# An antibody Fv against the RusA helix and its flanking loops

The binder covered a helix of the Holliday junction resolvase RusA, the loop that follows it, and a neighbouring strand near the N-terminus. The target is a prophage-encoded endonuclease from Bacillota, and the binder was an antibody Fv. No experimental measurements were involved, so all structures and binding effects here are computational predictions.

Target sequence: MIRIEVPGVPPSLNQMRNTHHFQWNRLKKEWAQTIFLVAARNKPATPLDQAIVTLTYHFRDRRRRDPDNYSGKFILDPLVELGFLVDDSFDHIELRHRQGKVDSKNPRVVICIEEAG

Starting design: VH: EVKLVESGGGLGQPGGSLRLSCATSGFTFGDYYMNWARQPPGKALEWLGFIRKKANGDTTEYSASVKGRFTISRDNSQGILYLQMNTLRAEDSATYYCAREEYNSIQYWGQGTSVTVSS VL: DVLMTQTPLSLPVSLGDQASISCRFSQSLFSGILSYLTEWYLQKSGQSPKLLIYKASDRASGVPDRFSGSGSGTDFTLKISRVEAEDLGVYYCFQKLGIPFTFGGGTKLEIK

Computed backbone of the complex, before any changes:
Amino acid sequence: MIRIEVPGVPPSLNQMRNTHHFQWNRLKKEWAQTIFLVAARNKPATPLDQAIVTLTYHFRDRRRRDPDNYSGKFILDPLVELGFLVDDSFDHIELRHRQGKVDSKNPRVVICIEEAG
Amino acid sequence: EVKLVESGGGLGQPGGSLRLSCATSGFTFGDYYMNWARQPPGKALEWLGFIRKKANGDTTEYSASVKGRFTISRDNSQGILYLQMNTLRAEDSATYYCAREEYNSIQYWGQGTSVTVSS
Amino acid sequence: DVLMTQTPLSLPVSLGDQASISCRFSQSLFSGILSYLTEWYLQKSGQSPKLLIYKASDRASGVPDRFSGSGSGTDFTLKISRVEAEDLGVYYCFQKLGIPFTFGGGTKLEIK
């Protein structure tokens, strides 16, 4: 099992809708760069063809968050590009979203990648 | 008790080779990232590279100063970490440390082995 | 390339003094993640390095509370509230921002 801890929480779908396309592209690039820098050490020898990907969100507070408002796109796209996954389609991954303990000092996302059958 | 013991240091010739070993005990070796670092006499510590744990495929990463010349490998069955040092240079003269990570930090260090490359 | 500057190179003190050591990164783009990736090590004369601080401010096991790490953005500081003889040696900041990892140039903490 590959485990990656990424500081910060990626934008929700609602935040993306309210963001101008130049700012959206910048935010996407910044998240891709963060993933590249933080996750490079955890890279497997070859991309996983079949995987279970679990994203655990540690939000800064207890405000209501709906899991369908968090797509995981800002995380999965870089993971494919960096060579963790062959692809992020239904044919290749099962995606799970979880909420972890609130952490006001260190909001973060924990990424767990398990090879599936 | 976690133990790391480097060996294989000594005199080398420019352009030659040396192989360092790090014997480990007190933990399941294949479950941990292992690092090499060095320190030339009177100079700063330099990180050289690491080898990932077995679950991540035992793959390696290197600093620019040694990439292409040094190779990190591991024997997970014997619990031994290796540093193959090829194309030696005078600036490779240093004390070499093997080290084990815990929680992504380098927490356990060996005592070091000295390498001297004559000019 | 992210440049990392550690200052001072030498820090002469008297026992009981406060000491402060700085590590600065050249790139503000990484300011949100540098605290996760910044560590401090002490190497005493004739010894192997020892981890003191990880995640910029968390003390490693067995490290006395007179050591404190702080910082945000691109500037990080190690402080020793009252220097003791066993604190003498060379201090290194260490960054794990991507690969390769790098040590700072070191700060020798020594008696005046």
């Amino acid at each position: 099992m590959i485990r990656i801890e990424v500081p910060g929480v990626p934008p929700s779908l609602n935040q993306m809708r309210n963001t101008h396309h130049f700012q959206w592209n910048r935010l996407k690039k910044e998240w891709a760069q963060t993933i590249f820098l933080v996750a490079a050490r955890n890279k497997p020898a070859t991309p996983l063809d079949q995987a279970i990907v679990t994203l655990t969100y540690h939000f800064r507070d207890r405000r209501r968050r709906d899991p369908d408002n968090y797509s995981g796109k800002f995380i999965l796209d870089p993971l494919v590009e960096l060579g963790f996954l062959v692809d992020d389609s239904f044919d290749h991954i099962e995606l799970r979203h979880r909420q972890g303990k609130v952490d006001s000092k260190n909001p973060r996302v924990v990424i767990c990648i398990e090879e599936a059958g | 008790e976690v133990k790391l013991v480097e060996s294989g240091g000594g005199l080398g010739q420019p352009g030659g080779s040396l192989r360092l070993s790090c014997a480990t005990s007190g933990f399941t070796f294949g479950d941990y990232y292992m690092n090499w670092a060095r320190q030339p006499p009177g100079k700063a510590l330099e990180w050289l590279g690491f080898i990932r744990k077995k679950a991540n495929g035992d793959t390696t990463e290197y600093s620019a100063s040694v990439k292409g010349r040094f190779t990190i490998s591991r024997d997970n069955s014997q619990g031994i970490l290796y540093l193959q040092m090829n194309t030696l240079r005078a600036e490779d003269s240093a004390t070499y440390y093997c080290a084990r990570e815990e929680y992504n930090s380098i927490q356990y260090w060996g005592q070091g082995t000295s390498v001297t490359v004559s000019s | 390339d992210v440049l990392m500057t550690q200052t001072p190179l030498s820090l002469p003190v008297s026992l009981g003094d406060q000491a402060s050591i700085s590590c600065r990164f050249s790139q503000s783009l990484f300011s949100g993640i540098l605290s996760y990736l910044t560590e401090w090590y002490l190497q005493k004369s004739g010894q192997s390095p020892k981890l003191l601080i990880y995640k910029a401010s968390d003390r490693a096991s067995g490290v006395p509370d007179r050591f404190s790490g702080s910082g945000s953005g691109t500037d990080f500081t190690l402080k020793i509230s009252r220097v003791e003889a066993e604190d003498l040696g060379v201090y290194y900041c260490f960054q794990k921002l991507g690969i390769p990892f790098t040590f700072g140039g070191g700060t020798k903490l020594e008696i005046k």

Binder residues carry H: or L: for the heavy or light chain and are numbered sequentially along each chain, not by an antibody scheme. Residues without a prefix belong to the target. Each trial was made on, and compared with, the best design so far, called the template.

## CDR-H2 and the light-chain loops

Trial 1 made the edit H:F50D, replacing a ring that lay against Arg41. Predicted affinity fell. H:Asp50 formed a salt bridge with Arg41, but H:Arg52 lost its hydrogen bond to the Ala40 backbone and sat close to the like charge of Arg41. L:Phe101 gained contact with Arg41, while L:Ile99 lost both Ala40 and Arg41. The new ion pair probably did not repay the loss of aromatic packing and the disturbance around it.

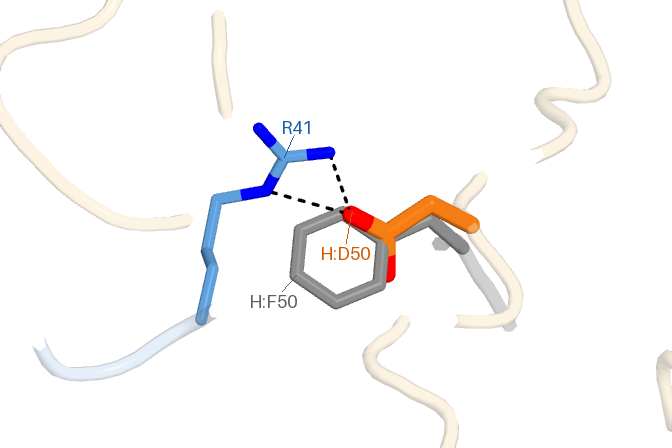
H:F50D beside Arg41, with the old side chain in gray, the new one in orange and the target in blue. Dashes in these pictures mark polar contacts in a single prediction; the description keeps to bonds found in a majority of the models.

Trial 2 combined H:F50H, L:Y36K and L:L97V. In the template, H:Phe50 touched Arg41, L:Tyr36 touched Pro7 and Asn106, and L:Leu97 touched Leu37. The variant underperformed badly in silico. It could not be placed reliably on the target, so its contacts were unknown. Three packing side chains had become more polar or smaller, and the blame could not be divided among them.

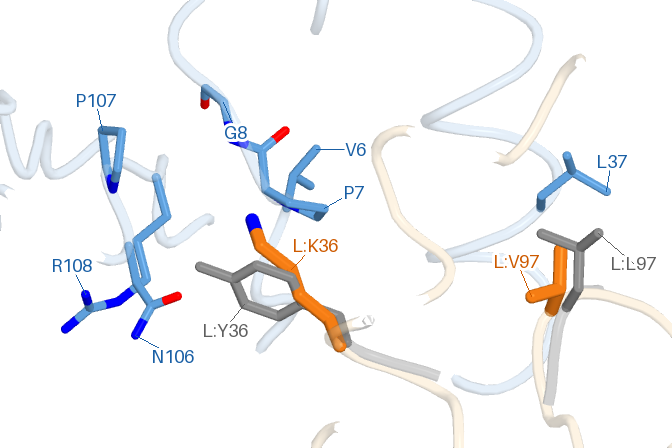
L:Y36K and L:L97V laid onto the earlier design's pose, near Pro7, Leu37 and Asn106.

In trial 3, H:N56L replaced an amide that hydrogen-bonded to the Asn42 backbone. The calculation favored the edit, and it entered the template. H:Leu56 nestled against Ile2, Asn42 and Pro44, and its main chain hydrogen-bonded to that of Ala45. H:Asn104 also came into contact with Arg41. Covering the nonpolar patch formed by Ile2 and Pro44 was probably worth more than the original polar contact.

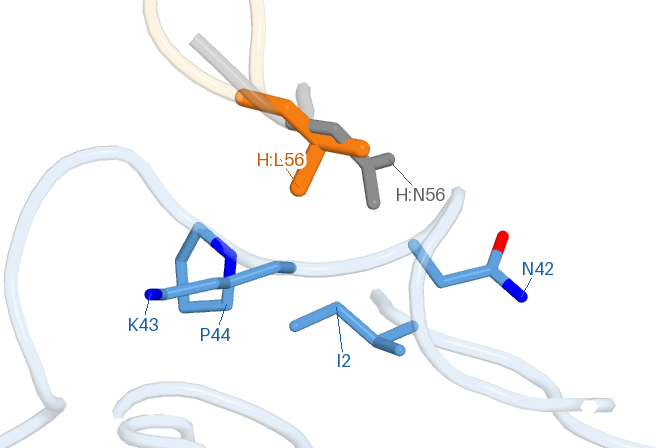
H:N56L with Ile2, Asn42, Lys43 and Pro44.

## CDR-L1 and CDR-L3 along the helix

Trial 4 introduced L:F30R where the phenylalanine, in the current template, only grazed Glu30 and Thr34. Predicted affinity rose, and the arginine was kept. It hydrogen-bonded to Thr34 and the Pro7 backbone and rested against Trp31, although L:Ile99 lost contact with Arg41. Arginine offers a long stem for packing and a tip rich in hydrogen-bond donors, which likely let it link the helix to the N-terminal segment.

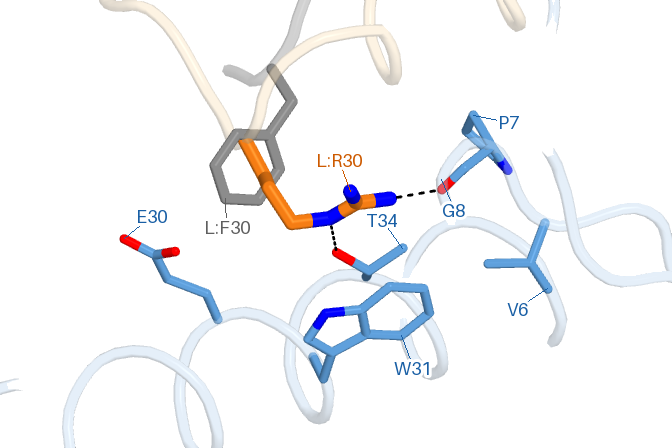
L:F30R with Pro7, Glu30, Trp31 and Thr34.

Trial 5 tested L:G98S at a glycine whose backbone hydrogen-bonded to the backbone of Leu37. This edit was disfavored by the calculation. The bond disappeared, L:Ser98 merely brushed Leu37, and L:Ile99 no longer reached Ala40. Glycine allows close approaches and unusual backbone angles, and even a small side chain may have interfered with these.

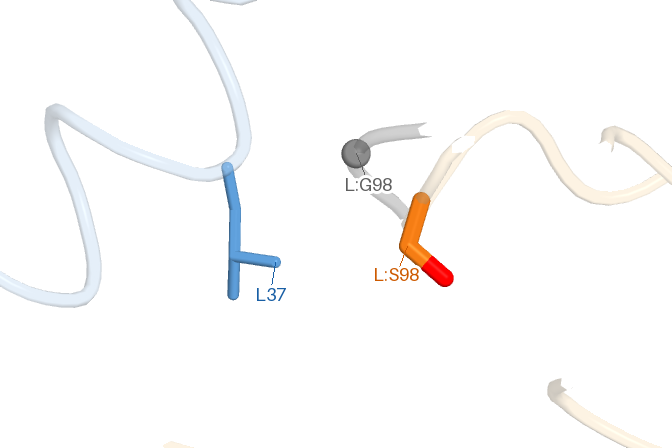
L:G98S next to Leu37.

Trial 6 changed CDR-L1 with L:L29E, L:R30S and L:I33L. L:Leu29 had lain against Leu37 and L:Ile33 against Thr34, while L:Arg30 had engaged Pro7, Trp31 and Thr34. Predicted affinity fell sharply. L:Glu29 only skimmed Gln33, and L:Ser30 only skimmed Leu37. L:Leu33 spread across Pro7, Thr34, Leu37 and Val38, and L:Tyr36 traded packing against Glu5 for a hydrogen bond to Asn106. The broader contact at L:Leu33 apparently could not offset the losses at the other two positions, though no edit was isolated.

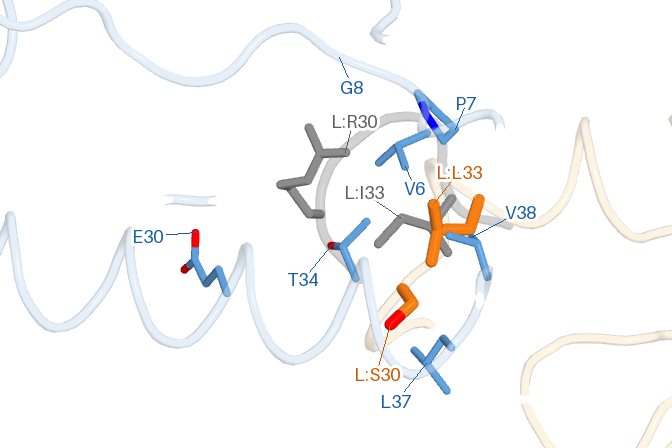
L:I33L and L:R30S with Pro7, Thr34, Leu37 and Val38.

## CDR-H2 and CDR-L3

Trial 7 brought together H:T59I, L:K96R and L:L97E. H:Thr59 had rested on Ala45, and L:Lys96 and L:Leu97 had made only faint contact with Leu37. The calculation strongly disfavored the set and gave no dependable binding arrangement. A carboxylate beside the nonpolar Leu37 was one possible cause, but there were no contacts to check this against.

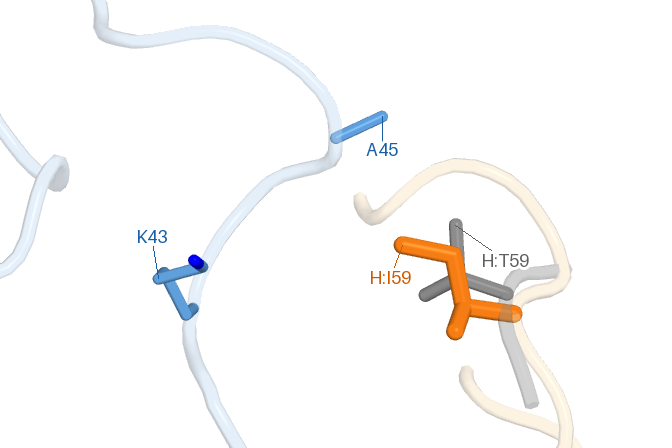
H:T59I near Lys43 and Ala45.

Trial 8 paired H:A55V and H:L56F with L:L97E. H:Ala55 had no consistent target contact, H:Leu56 held the Ile2 and Pro44 patch, and L:Leu97 lightly touched Leu37. This variant fell far short of the template in silico, and its position on the target was uncertain. Sharing L:L97E with trial 7 made that edit a suspect, although the added bulk in CDR-H2 could also have been responsible.

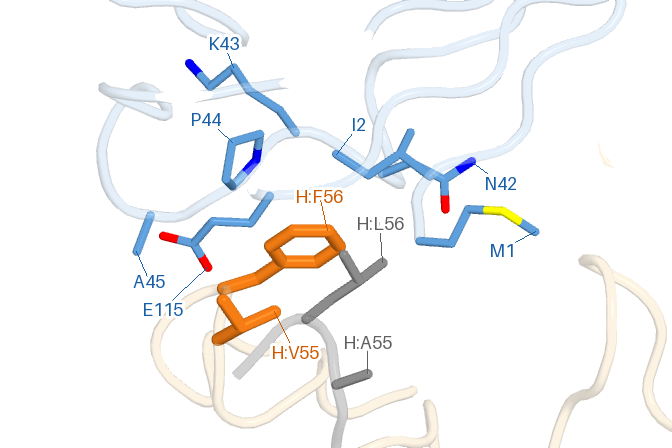
H:L56F and H:A55V near Ile2, Asn42, Pro44 and Ala45.

## Arg41 and the helix face

Trial 9 consisted of H:N104D, L:L29F and L:I33V. H:Asn104 had touched and hydrogen-bonded to Arg41, L:Leu29 had contacted Leu37, and L:Ile33 had contacted Thr34. The variant outperformed the template in silico, and all three edits were carried forward. H:Asp104 kept its packing and formed a salt bridge with Arg41, L:Phe29 covered Gln33 as well as Leu37, and L:Val33 stayed on Thr34. Better charge pairing and wider coverage of the helix were both plausible contributors. Unlike the aspartate of trial 1, this one replaced a residue of nearly the same shape and cost no aromatic ring.

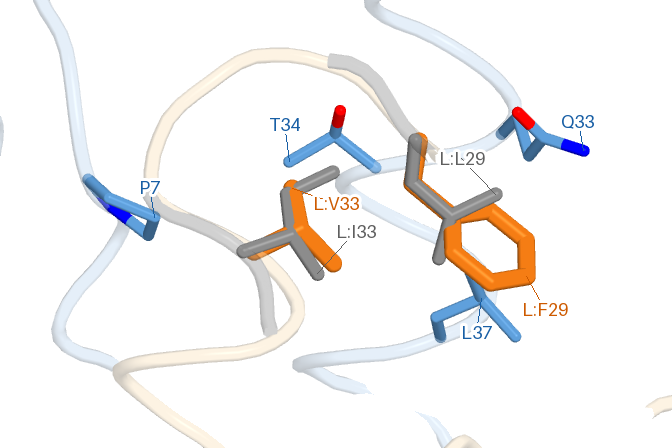
L:I33V and L:L29F with Pro7, Gln33, Thr34 and Leu37.

Trial 10 applied L:Y36H and L:I99V. The tyrosine had contacted Glu5, Pro7 and Asn106, hydrogen-bonding to the last, and the isoleucine had touched Ala40. Predicted affinity rose, making this the new template. L:His36 hydrogen-bonded to the Glu5 backbone and sat against Glu5, Pro7 and Val38, while L:Val99 met Arg41. H:Tyr33 gained a hydrogen bond to Asn42, and L:Leu37 came against the target's Leu37. The smaller side chains may have let the Fv settle more closely, but their separate effects were unknown.

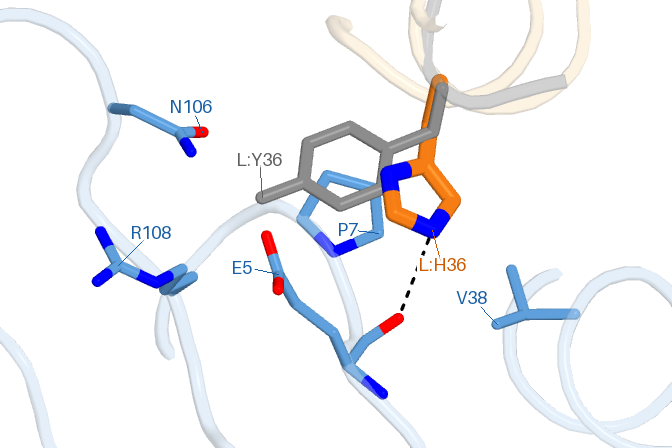
L:Y36H with Glu5, Pro7, Val38 and Asn106.

Trial 11 made the edit L:G98Q at the glycine bonded to the Leu37 backbone. It was heavily disfavored by the calculation. The backbone bond was lost, leaving L:Gln98 with only a glancing contact to Leu37. L:Leu37 shifted from the target's Leu37 to Val38, and L:Val99 left Arg41. L:Lys96 was no longer near the like charge of Arg41, but any relief was evidently too small. As with serine, a side chain here seemed to prevent the close backbone approach.

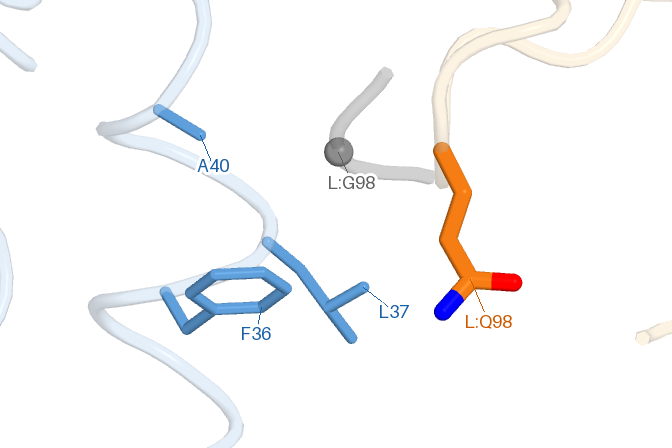
L:G98Q with Phe36, Leu37 and Ala40.

Trial 12 combined H:R52K, L:R30S and L:L97R. H:Arg52 had lain against Arg41 and hydrogen-bonded to the backbones of Ala40 and Arg41. L:Arg30 had engaged Pro7, Trp31 and Thr34, and L:Leu97 had touched Leu37. Predicted affinity dropped steeply. H:Lys52 bonded to the Lys43 backbone instead, L:Ser30 kept only the Thr34 bond, and L:Arg97 still touched Leu37. L:Val33 gained Leu37, but H:Tyr33 lost Asn42 and L:Leu37 lost its packing. Neither lysine nor serine reproduced the arginine's network, which probably contributed to the drop.

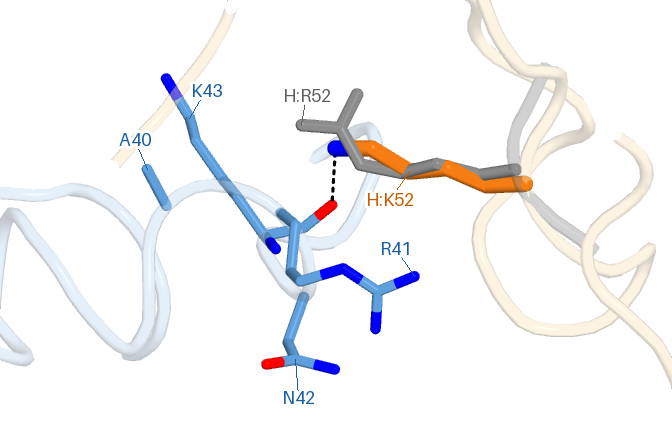
H:R52K with Ala40, Arg41, Asn42 and Lys43.

## CDR-L1 between Pro7 and the helix

Trial 13 placed L:G32W at a glycine that scarcely reached Pro7. The variant underperformed in silico. L:Trp32 did settle against Pro7, but L:Arg30 lost its Pro7 backbone bond and its Trp31 contact, forming a salt bridge with Glu30 instead. The bond from H:Tyr33 to Asn42 also vanished. The large ring appeared to gain its contact by displacing a more useful neighbour.

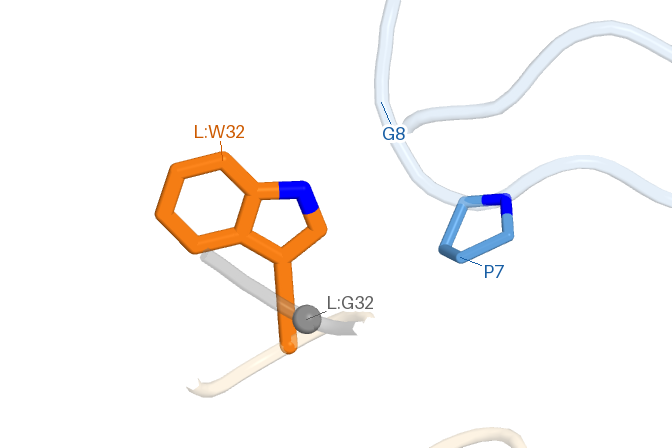
L:G32W beside Pro7 and Gly8.

Trial 14 comprised L:F29L, L:R30E and L:G32P. L:Phe29 had covered Gln33 and Leu37, L:Arg30 had bridged Pro7, Trp31 and Thr34, and L:Gly32 had just brushed Pro7. Predicted affinity fell. L:Leu29 retained only Leu37, and L:Glu30 lost the arginine's contacts and sat near the target's Glu30. L:Pro32 remained marginal, and L:Leu37 lost its packing. Charge repulsion and reduced helix coverage were likely costs, though they could not be separated from any effect of proline on the loop.

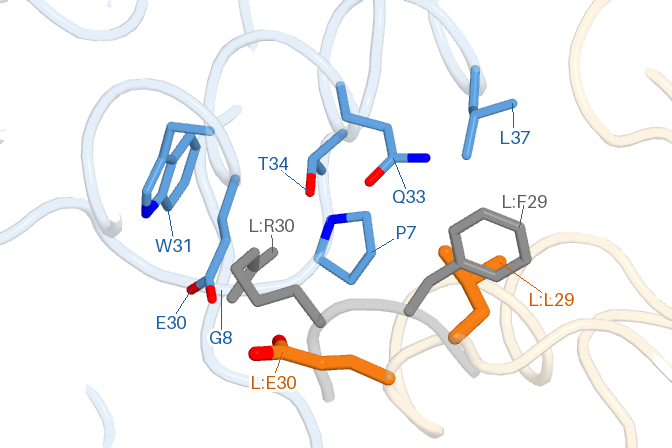
L:R30E and L:F29L with Pro7, Glu30, Trp31, Gln33, Thr34 and Leu37.

Trial 15 introduced L:F29Y, L:L37F and L:G98Y. L:Phe29 had touched Gln33 and Leu37, L:Leu37 had touched the target's Leu37, and L:Gly98 had bonded to that residue's backbone. The combination underperformed by a wide margin in silico. L:Tyr29 kept only Leu37, L:Phe37 moved to Pro7 and Val38, and L:Tyr98 lost the backbone bond. L:His36 exchanged its Glu5 backbone bond for bonds to Asn106 and the Glu5 side chain, and H:Lys53 reached the Met1 backbone. H:Thr59 lost Ala45, and L:Val33 lost Thr34. Given trials 5 and 11, replacing the glycine probably accounted for at least part of the decline.

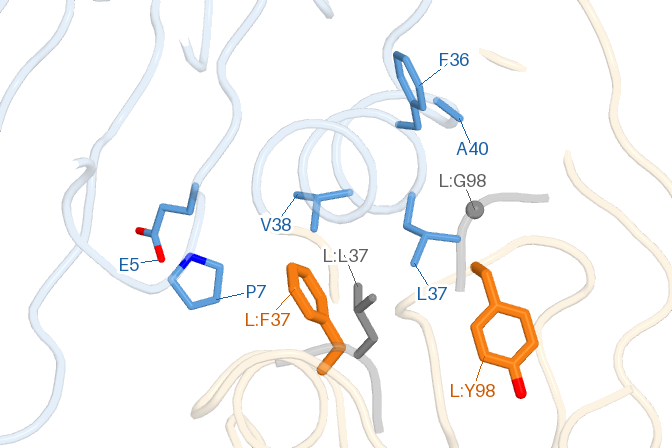
L:L37F and L:G98Y with Glu5, Pro7, Leu37, Val38 and Ala40.

## The whole interface

The best design was the template from trial 10, carrying H:N56L, H:N104D, L:L29F, L:F30R, L:I33V, L:Y36H and L:I99V. It far outperformed the starting design in silico, and its interface was predicted with confidence.

Final design: VH: EVKLVESGGGLGQPGGSLRLSCATSGFTFGDYYMNWARQPPGKALEWLGFIRKKALGDTTEYSASVKGRFTISRDNSQGILYLQMNTLRAEDSATYYCAREEYDSIQYWGQGTSVTVSS VL: DVLMTQTPLSLPVSLGDQASISCRFSQSFRSGVLSHLTEWYLQKSGQSPKLLIYKASDRASGVPDRFSGSGSGTDFTLKISRVEAEDLGVYYCFQKLGVPFTFGGGTKLEIK

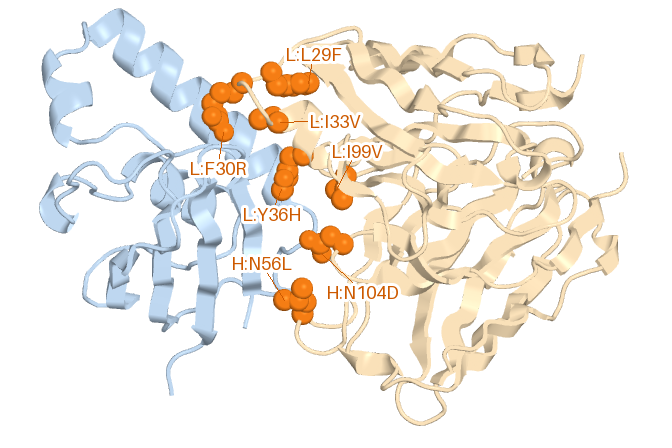
The final complex, with the target in pale blue, the binder in pale orange and the side chains that differ from the start as orange spheres.

The predictions favored surrounding Arg41 with both rings and acids: H:Tyr33, H:Phe50 and L:Phe101 for packing, and H:Glu101 and H:Asp104 for salt bridges. H:Arg52 held the adjacent backbone, and the Ile2 and Pro44 patch suited the aliphatic H:Leu56.

Along the helix, the calculation favored the long, hydrogen-bond-donating L:Arg30 and the side-chain-free L:Gly98. The best design also covered Leu37 with the nonpolar L:Phe29, L:Leu37 and L:Leu97, and met Glu5 with L:His36 and L:Lys55. Those choices were less certain, having been tested only in combination or not at all.

The predictions argued against replacing L:Gly98, putting a large ring in place of L:Gly32, or trading H:Phe50 for an acid. With weaker evidence, they also disfavored acids facing Leu37 or Glu30, and shorter substitutes for H:Arg52 or L:Arg30.